# Nanobody recognition of a Tepidamorphaceae response regulator receiver domain

## The site

The most distinctive feature of this site is a phenylalanine that a helix of the target presents to the binder, with charged residues on either side. The target is a response regulator receiver domain-containing protein from Tepidamorphaceae, and the binder is a nanobody (VHH). Nothing here was tested at the bench: the structures and the effects on binding were all computed.

Target sequence: MFHVVEDDAAVADALVLMLREFDHEVRSYPDAEEFLREARLAGSDTVIVDLALPGMGGGELVRFLETIADPPRVVVISGEPQGELDRHLEGLPKLPVIRKPVDVEDLRRLF

Starting nanobody, the first parent sequence: EVQLVESGGGVVQPGGSLRLSCVASRIDISDDIMAWYRQTPGNQRDWLATIRDPDAIAYADSVKGRFTVSRDNAKNTVYLQMNSLRPEDTALYYCRDISNDYWGQGTLVTVSS

The two are predicted to dock like this:
Amino acid sequence: MFHVVEDDAAVADALVLMLREFDHEVRSYPDAEEFLREARLAGSDTVIVDLALPGMGGGELVRFLETIADPPRVVVISGEPQGELDRHLEGLPKLPVIRKPVDVEDLRRLF
Amino acid sequence: EVQLVESGGGVVQPGGSLRLSCVASRIDISDDIMAWYRQTPGNQRDWLATIRDPDAIAYADSVKGRFTVSRDNAKNTVYLQMNSLRPEDTALYYCRDISNDYWGQGTLVTVSS
């Protein structure tokens, strides 16, 4: 199952539609807090996280997910400059990063 | 009714320390994801820290290394230890139960000489 954490509804809807075209089960959340409240994670799940979230930031959500006992696969999406991207991901293991705008080939590589 | 009650706020000099408490009533928060936020007048609430258990904690960059979140499930309480306080830490501090979407009323922290 895929979980999409993205506050831009148009981006979230596009990601959901693209993932469903590949026959994936997907749910979206407008911020990290709703994701943490509503998601039921399994270690086989994938969480796609936008770094630019309101409230708890995307980079902090990624760090939080790394600390859980059976962490899901994490994929970062970002429209930020490379310097800001590097700052958000400092100290984390290397993660897949998809730069915005997201296209179908970027998502296909996750399968 | 479910309540989260923050306490421990006050006036402190720069470089000082405070420990905030958030006591929950009419709800057991032992398995809940808990968080701290703060707010200055005219601004949105800023996220500071989140805790699920001792191995699942996250901090905002602005407080990392200075603030420590912890919990005592026997007392149904979450804590925020704030060290090396700065004038920019002056704010109203809120506890939140993320799992059930409850907020406290806030406790005021003023860092001033």
């Amino acid at each position: 199952m895929f979980h999409v954490v993205e506050d831009d509804a148009a981006v979230a809807d596009a990601l959901v539609l693209m993932l469903r075209e590949f026959d994936h089960e997907v749910r979206s959340y407008p911020d990290a807090e709703e994701f943490l409240r509503e998601a039921r994670l399994a270690g086989s799940d994938t969480v796609i996280v936008d770094l630019a979230l309101p409230g708890m930031g995307g980079g902090e959500l990624v760090r939080f997910l790394e600390t859980i006992a059976d962490p899901p696969r994490v994929v970062v999406i970002s429209g930020e400059p490379q310097g800001e991207l590097d700052r958000h991901l400092e100290g984390l293991p290397k993660l897949p990063v998809i730069r915005k705008p997201v296209d179908v080939e970027d998502l296909r590589r996750l399968f | 009714e479910v309540q989260l009650v923050e306490s421990g706020g006050g006036v402190v000099q720069p470089g000082g320390s405070l420990r905030l408490s958030c006591v929950a009533s009419r709800i057991d928060i032992s398995d809940d994801i808990m968080a701290w936020y703060r707010q200055t007048p005219g601004n949105q609430r800023d996220w500071l820290a989140t805790i699920r258990d001792p191995d699942a904690i996250a901090y905002a960059d602005s407080v990392k290394g200075r603030f420590t979140v912890s919990r005592d499930n026997a007392k149904n309480t979450v804590y925020l230890q704030m060290n090396s306080l700065r004038p920019e830490d002056t704010a109203l501090y809120y506890c939140r139960d993320i799992s059930n979407d409850y907020w406290g009323q806030g406790t005021l922290v003023t860092v001033s000489s």

Residues are numbered sequentially along each chain, not by an antibody scheme.

The phenylalanine is target F64. In the starting model, binder T50 and A56 packed against it, while R52 lay on target I68 and the backbone of D55 hydrogen-bonded to target T67. These four residues belong to CDR2. Framework W47 covered target G55, M56 and E60, and framework D61 paired with target R87. On the other side of the site, CDR1 residue I33 sat on target L36, and CDR3 placed R96 and I98 on target E33 and D101 on target R37. Each mutant below is compared with the parent sequence of its moment.

## CDR2 at F64, T67 and I68

The first mutant was D55H + A56L. Our model suggested that this pair hindered recognition of the target, so the parent sequence stayed as it was. H55 lost the backbone hydrogen bond to target T67, while L56 still packed on F64, as A56 had. Around them, R52 moved from I68 to F64 and W47 lost E60. The extra bulk of leucine may have disturbed the neighbors, but the pair cannot show which substitution mattered.

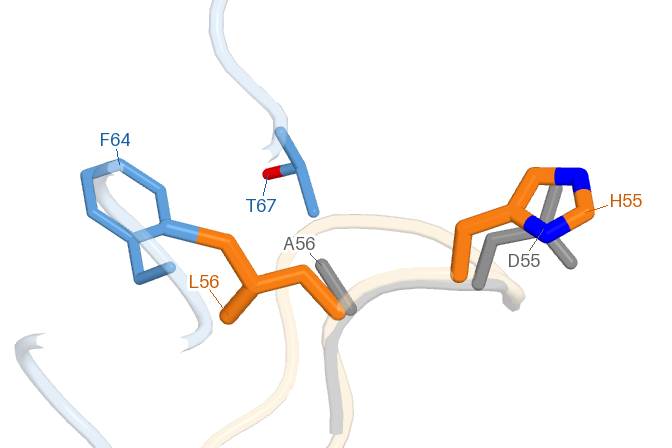
Close-up of D55H + A56L, with the old binder laid onto the new pose and target residues F64 and T67 drawn; old side chains are gray, new ones orange and target residues blue. These views use one predicted model apiece and draw its polar contacts as dashes; the text follows the consensus of the predictions, so the two can differ.

The next mutant was R52V. Under this substitution, the predicted affinity moved sharply downward, and the parent sequence was kept. R52 had packed on target I68; with V52 the model found no placement it could trust, so there are no new contacts to read. Valine is shorter and uncharged, and the loss of reach, charge or both probably hurt.

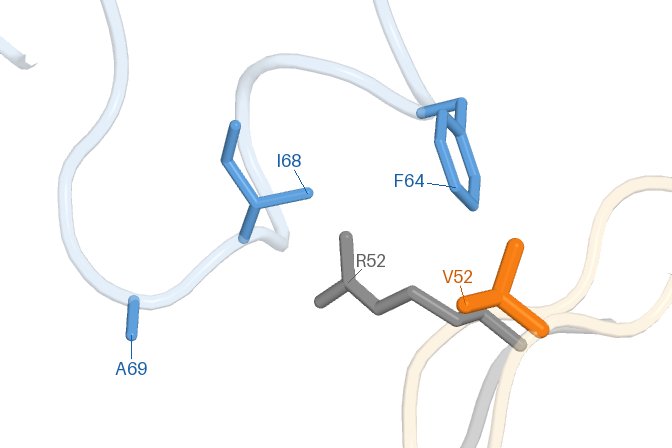
Close-up of R52V, with target residues F64, I68 and A69 drawn.

D55A followed. Carrying it, the binder formed a predicted interaction with the target that roughly matched that of the parent sequence, which was retained. The backbone hydrogen bond to target T67 disappeared, and A55 was left only grazing that residue. That bond therefore seems to have contributed little.

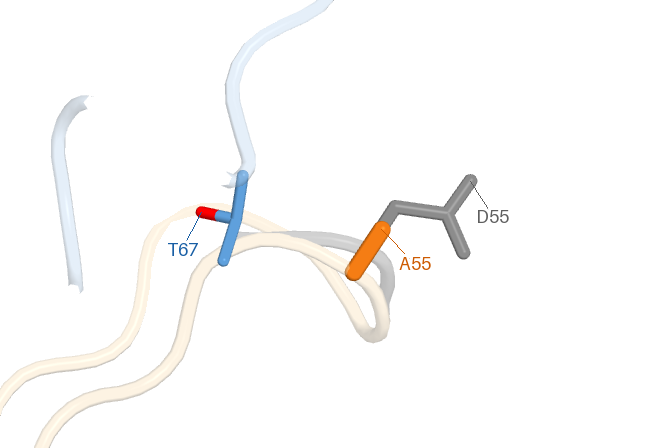
Close-up of D55A, with target residue T67 drawn.

## From R37 across to E60

In CDR3, the mutant was D101N. What it produced, where the target was concerned, was predicted binding about equal to before, and the parent sequence did not change. N101 packed on target R37 just as D101 had. Asparagine is close to aspartate in size but has no charge, so at this stage the negative charge seemed to matter little.

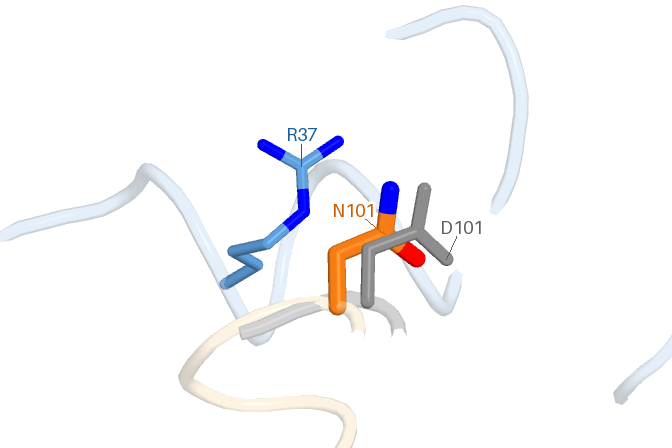
Close-up of D101N, with target residue R37 drawn.

Back in CDR2, D55E + A58T was set against the parent sequence. The predicted advantage in binding went to the parent, which was kept. E55 touched target T67 only lightly, without the backbone hydrogen bond. T58 packed on target R63 and F64, where A58 had made only slight contact with M56, E60 and F64. More contact thus came with poorer predicted binding, and the contacts do not explain why.

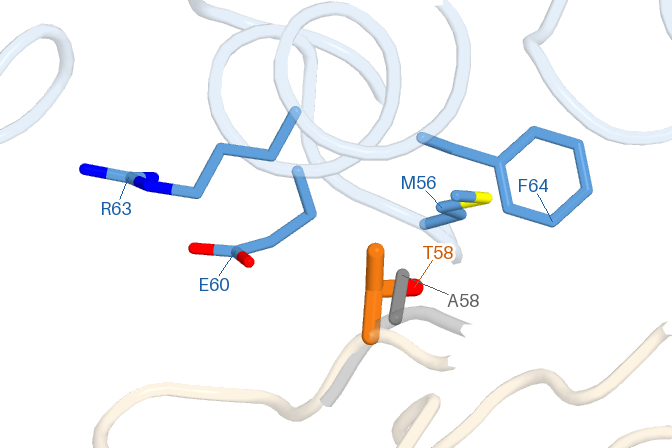
Close-up of A58T from the D55E + A58T mutant, with target residues M56, E60, R63 and F64 drawn.

A58T was then made alone. Scoring it suggested poorer binding to the target, and the parent sequence stood. The model no longer settled on a dependable pose, so the light contacts of A58 had no clear replacement. Threonine brings a polar hydroxyl to a spot beside F64, which may be part of the problem.

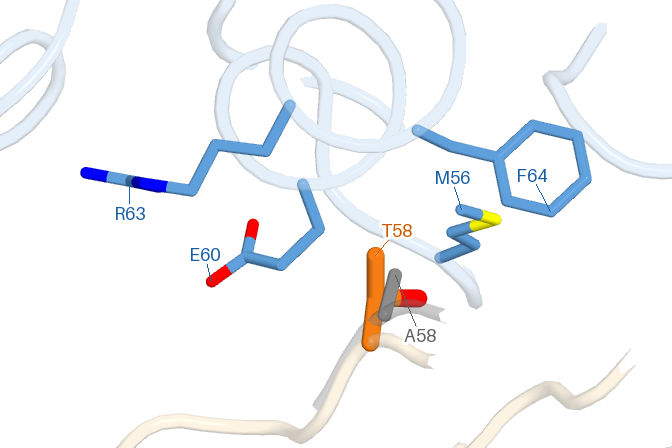
Close-up of A58T as a single substitution, with target residues M56, E60, R63 and F64 drawn.

D55E was also made alone. Our model suggested that it left recognition of the target much as it was, and the parent sequence was unchanged. E55 only skimmed target T67, and the salt bridge between binder D61 and target R87 was missing from this model. Since E55 was nearly neutral and T58 was unfavorable by itself, T58 probably accounts for most of the loss in the pair.

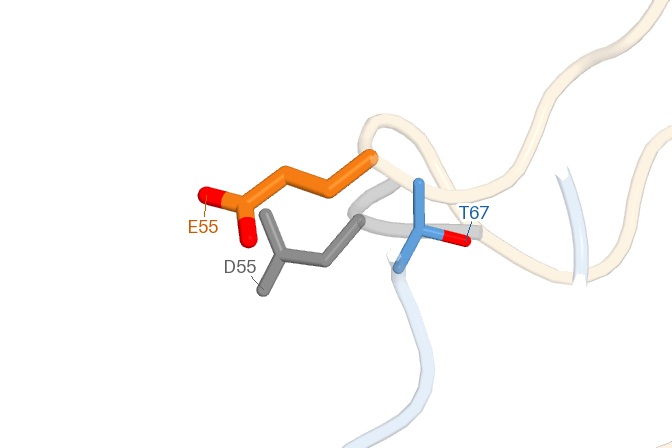
Close-up of D55E, with target residue T67 drawn.

## CDR3 on E33 and R37

The next mutant was I98L + D101E. Under this pair, the predicted affinity of the binder moved steeply downward, and the parent sequence remained. I98 had packed on target E33 and D101 on target R37, but the mutant gave no pose reliable enough to describe. Both substitutions look conservative, one nonpolar for nonpolar and the other acid for acid. The pair does not reveal which one was at fault.

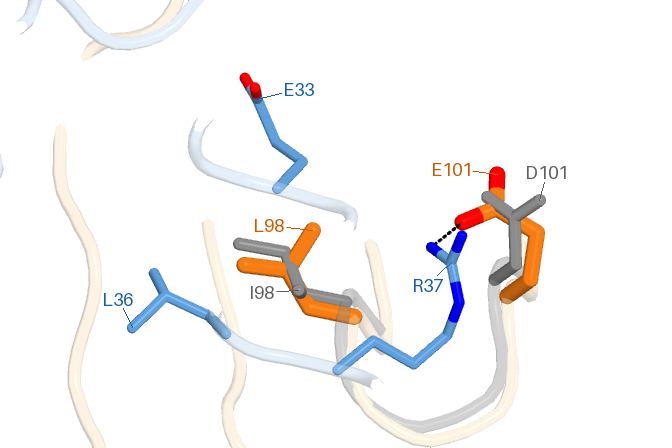
Close-up of I98L + D101E, with target residues E33, L36 and R37 drawn.

I98K tested the first of those positions alone. Carrying it, the binder formed an interaction predicted to be far weaker than that of the parent sequence, which was kept. A lysine might have been expected to pair with target E33, yet no trustworthy pose emerged. Replacing a nonpolar side chain with a charged one, with target R37 also close by, probably cost more than any attraction to E33 could repay.

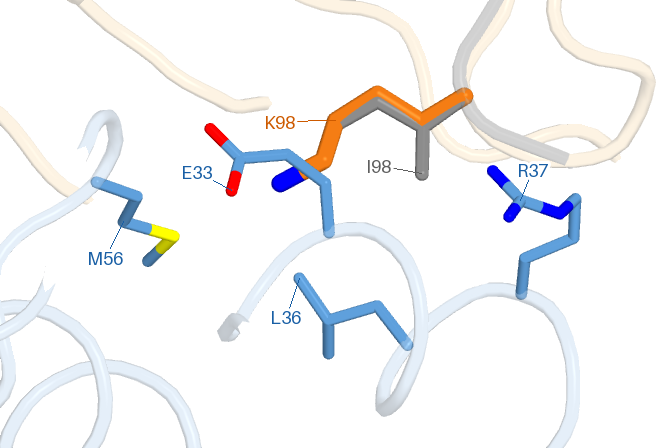
Close-up of I98K, with the variant laid onto the earlier design's pose and target residues E33, L36, R37 and M56 drawn.

## CDR2 between M56 and I68

R52K + D55R changed two CDR2 positions at once. What it produced, where the target was concerned, was tighter predicted binding, and the pair was carried forward into a new parent sequence. K52 packed on target F64 instead of I68, and R55 made only glancing contact with T67. Lysine keeps the length and positive charge that valine lacked at position 52, which may be why it was tolerated. The gain belongs to the pair, since neither substitution was made alone.

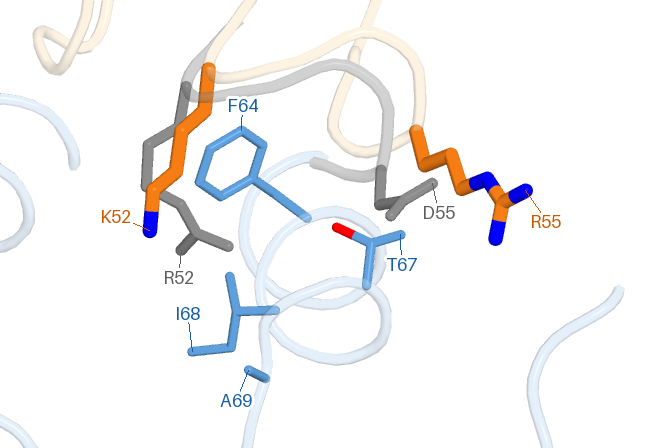
Close-up of R52K + D55R, with target residues F64, T67, I68 and A69 drawn.

From that parent came K52L + A58L. In this comparison, the predicted advantage in binding lay with the parent sequence, and the pair was dropped. L52 still packed on target F64, and L58 gained M56 and F64. Elsewhere, T50 lost its contact with F64, D61 its salt bridge with target R87, and K64 its position near the like-charged R63. The two bulky leucines may have gained their contacts at the expense of their neighbors.

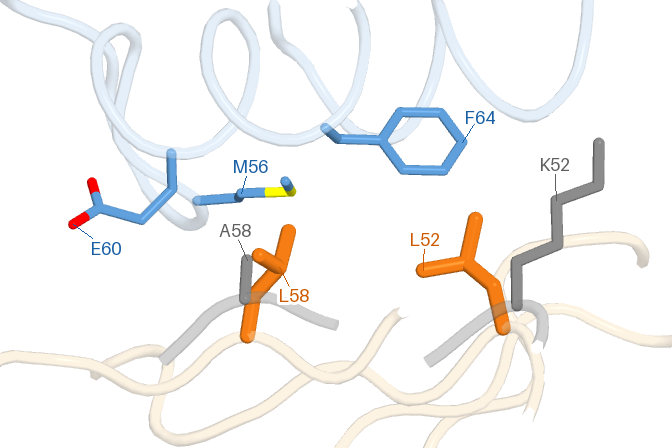
Close-up of K52L + A58L, with target residues M56, E60 and F64 drawn.

A58V was next. Scoring it suggested better binding to the target, and V58 was carried forward. Where A58 had only brushed M56 and E60, V58 packed on target E60, R63 and F64. Valine is close to threonine in size but nonpolar, so the contrast with A58T suggests that polarity matters here, although the two were made in different parents.

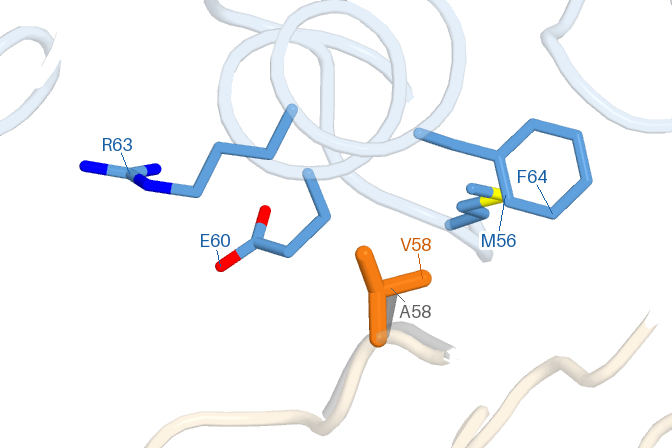
Close-up of A58V, with target residues M56, E60, R63 and F64 drawn.

A56V then changed a nearby position. Our model suggested that it enhanced recognition of the target, and V56 joined the parent sequence. A56 had touched only F64, whereas V56 packed on target F64, T67 and I68. A modestly larger nonpolar side chain probably covered more of this mostly nonpolar patch.

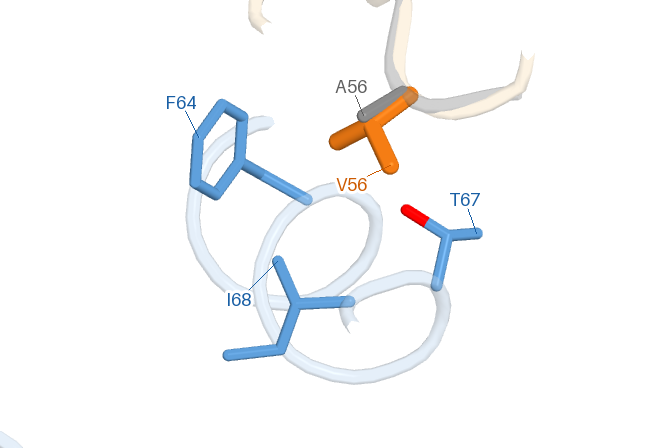
Close-up of A56V, with target residues F64, T67 and I68 drawn.

## Around R37 and F64

In CDR3, the mutant was S99L + D101F. Under this pair, the predicted affinity moved far downward, and the parent sequence held. In this parent, D101 both packed on target R37 and formed a salt bridge with it, while S99 scarcely reached R37. The model could not place the mutant with confidence. Phenylalanine is larger than aspartate and cannot form that salt bridge, but S99L may have contributed too.

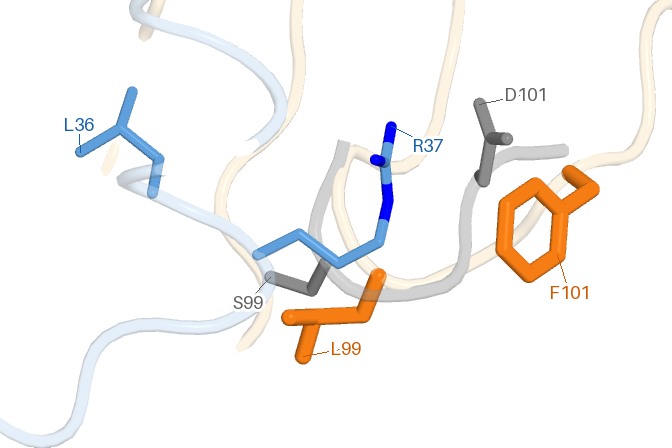
Close-up of S99L + D101F, with target residues L36 and R37 drawn.

R55Y returned to the edge of CDR2. Carrying it, the binder formed a predicted interaction that about equaled that of the parent sequence, which was left unchanged. Y55, like R55, made only marginal contact with target T67, and binder I33 lost its contact with F64. A side chain that meets so little of the target probably has little influence on binding.

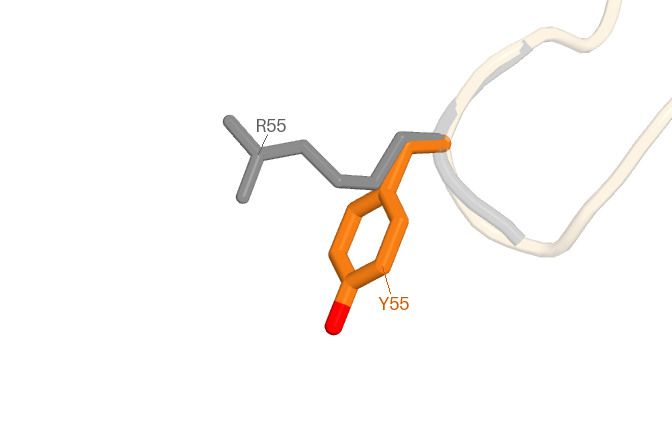
Close-up of R55Y, where no target residue is close enough to be drawn.

V56Y put an aromatic ring at position 56. What it produced, where the target was concerned, was much weaker predicted binding, so V56 stayed. Y56 kept the contacts with target F64, T67 and I68, and its side chain added a hydrogen bond to the backbone of T67. However, I33 and T50 both lost F64, and V58 lost R63. The larger side chain probably displaced its neighbors, at a cost the new bond did not cover.

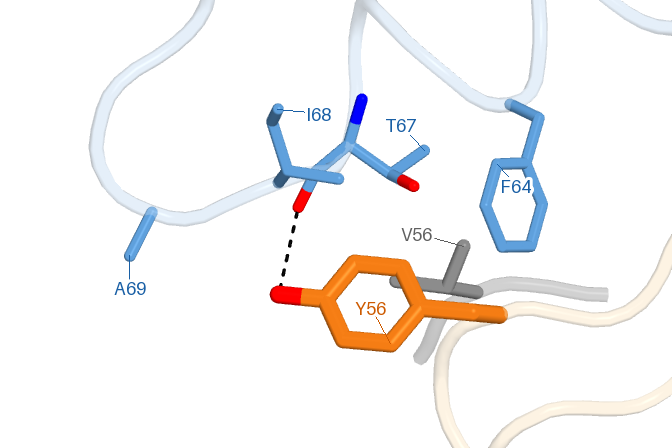
Close-up of V56Y, with target residues F64, T67, I68 and A69 drawn.

T50M was compared with the same parent sequence. The predicted advantage in binding went heavily to the parent, which was kept. T50 had packed on target F64 alone, while M50 reached L36, M56 and F64. In exchange, I33 lost F64, and V56 lost T67 and I68. Methionine is longer than threonine and may have crowded the residues beside it.

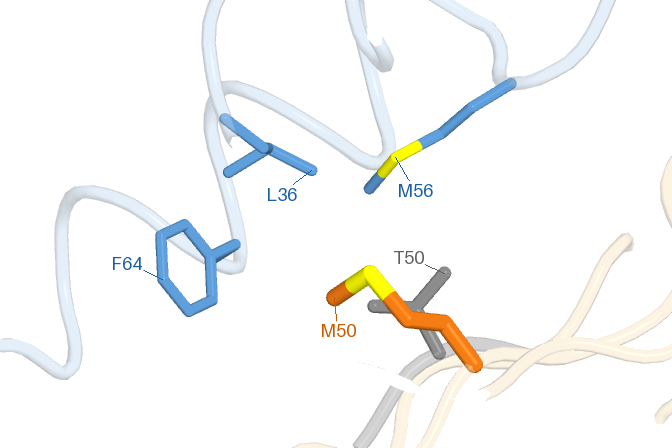
Close-up of T50M, with target residues L36, M56 and F64 drawn.

I33L + D101M joined CDR1 and CDR3. Scoring the pair suggested much poorer binding to the target, and the parent sequence stayed. I33 had packed on target L36 and F64, and D101 had held R37 through packing and a salt bridge. No firm pose replaced these contacts. Methionine cannot supply the negative charge, but the effect of L33 was not separated from it.

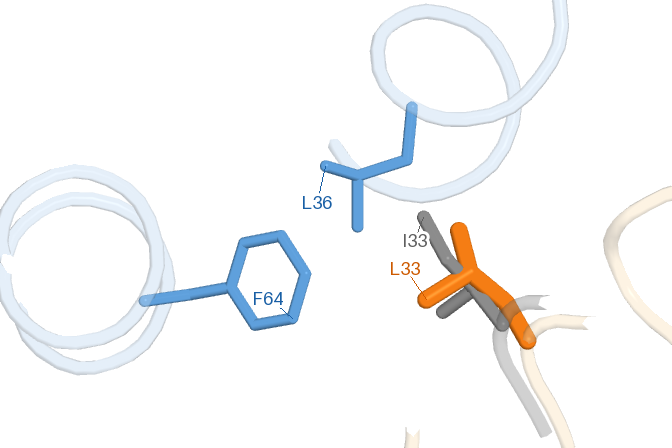
Close-up of I33L from the I33L + D101M mutant, with target residues L36 and F64 drawn.

V58L was made alone. Our model suggested that it strongly hindered recognition of the target, and V58 was retained. L58 kept target E60 and F64 but lost R63. T50 also lost F64, and V56 lost T67 and I68. Leucine is only slightly larger than valine, yet that may have been enough to upset this close-set group.

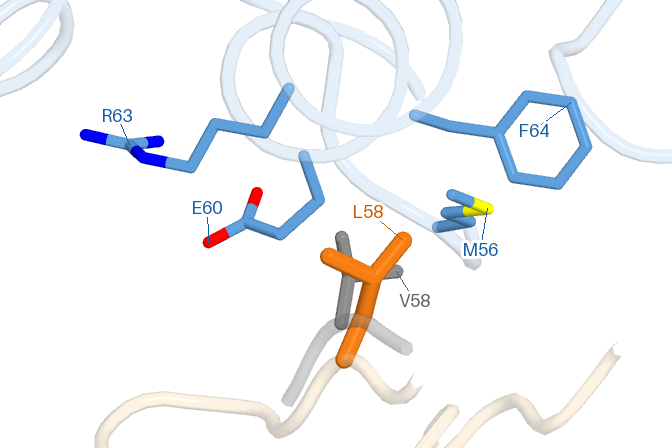
Close-up of V58L, with target residues M56, E60, R63 and F64 drawn.

## The best design

The overall best was the parent sequence carrying R52K + D55R + A56V + A58V. It was predicted to bind far better than the starting nanobody, with a confidently modelled interface.

Final sequence: EVQLVESGGGVVQPGGSLRLSCVASRIDISDDIMAWYRQTPGNQRDWLATIKDPRVIVYADSVKGRFTVSRDNAKNTVYLQMNSLRPEDTALYYCRDISNDYWGQGTLVTVSS

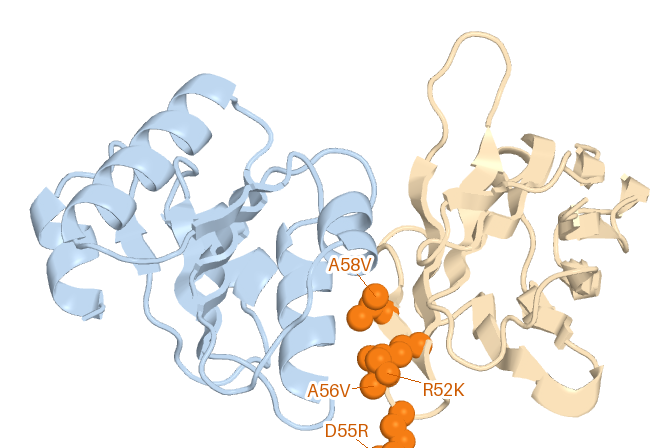
The whole final complex, with the target in pale blue, the binder in pale orange and the side chains that differ from the start shown as orange spheres.

## What this target wants from a binder

The predictions favor a closely fitted CDR2 around target F64. Positions 56 and 58 did best with valine. Alanine covered less of the target at both, while tyrosine at 56 and leucine at 58 were predicted to be much worse. Threonine at 58 also did poorly, which points to a nonpolar side chain of just this size. Position 50 is best left as threonine, since the longer methionine cost contacts nearby.

Position 52 seems to want a long, positively charged side chain. Valine failed there, and lysine belonged to a favorable pair, though its own share is unknown. Leucine at 52 was tried only together with A58L, so its effect remains unclear. Position 55 is permissive: alanine and glutamate matched aspartate, and tyrosine matched arginine.

In CDR3, the predictions favor keeping I98 against target E33 and avoiding lysine there. At position 101, opposite target R37, asparagine was tolerated in the starting design, so a negative charge was not essential in that setting. Glutamate, phenylalanine and methionine all appeared in mutants that lost heavily, but each came with a second substitution. Keeping D101 is therefore the cautious choice, as is keeping I33 and S99, whose leucine replacements were also tested only in pairs.

The broadest lesson is that added contacts did not guarantee better predicted binding. Y56, M50 and L58 each touched F64, yet neighboring residues lost their hold on the target. Around F64, the predictions favor modest nonpolar side chains that leave the surrounding contacts in place.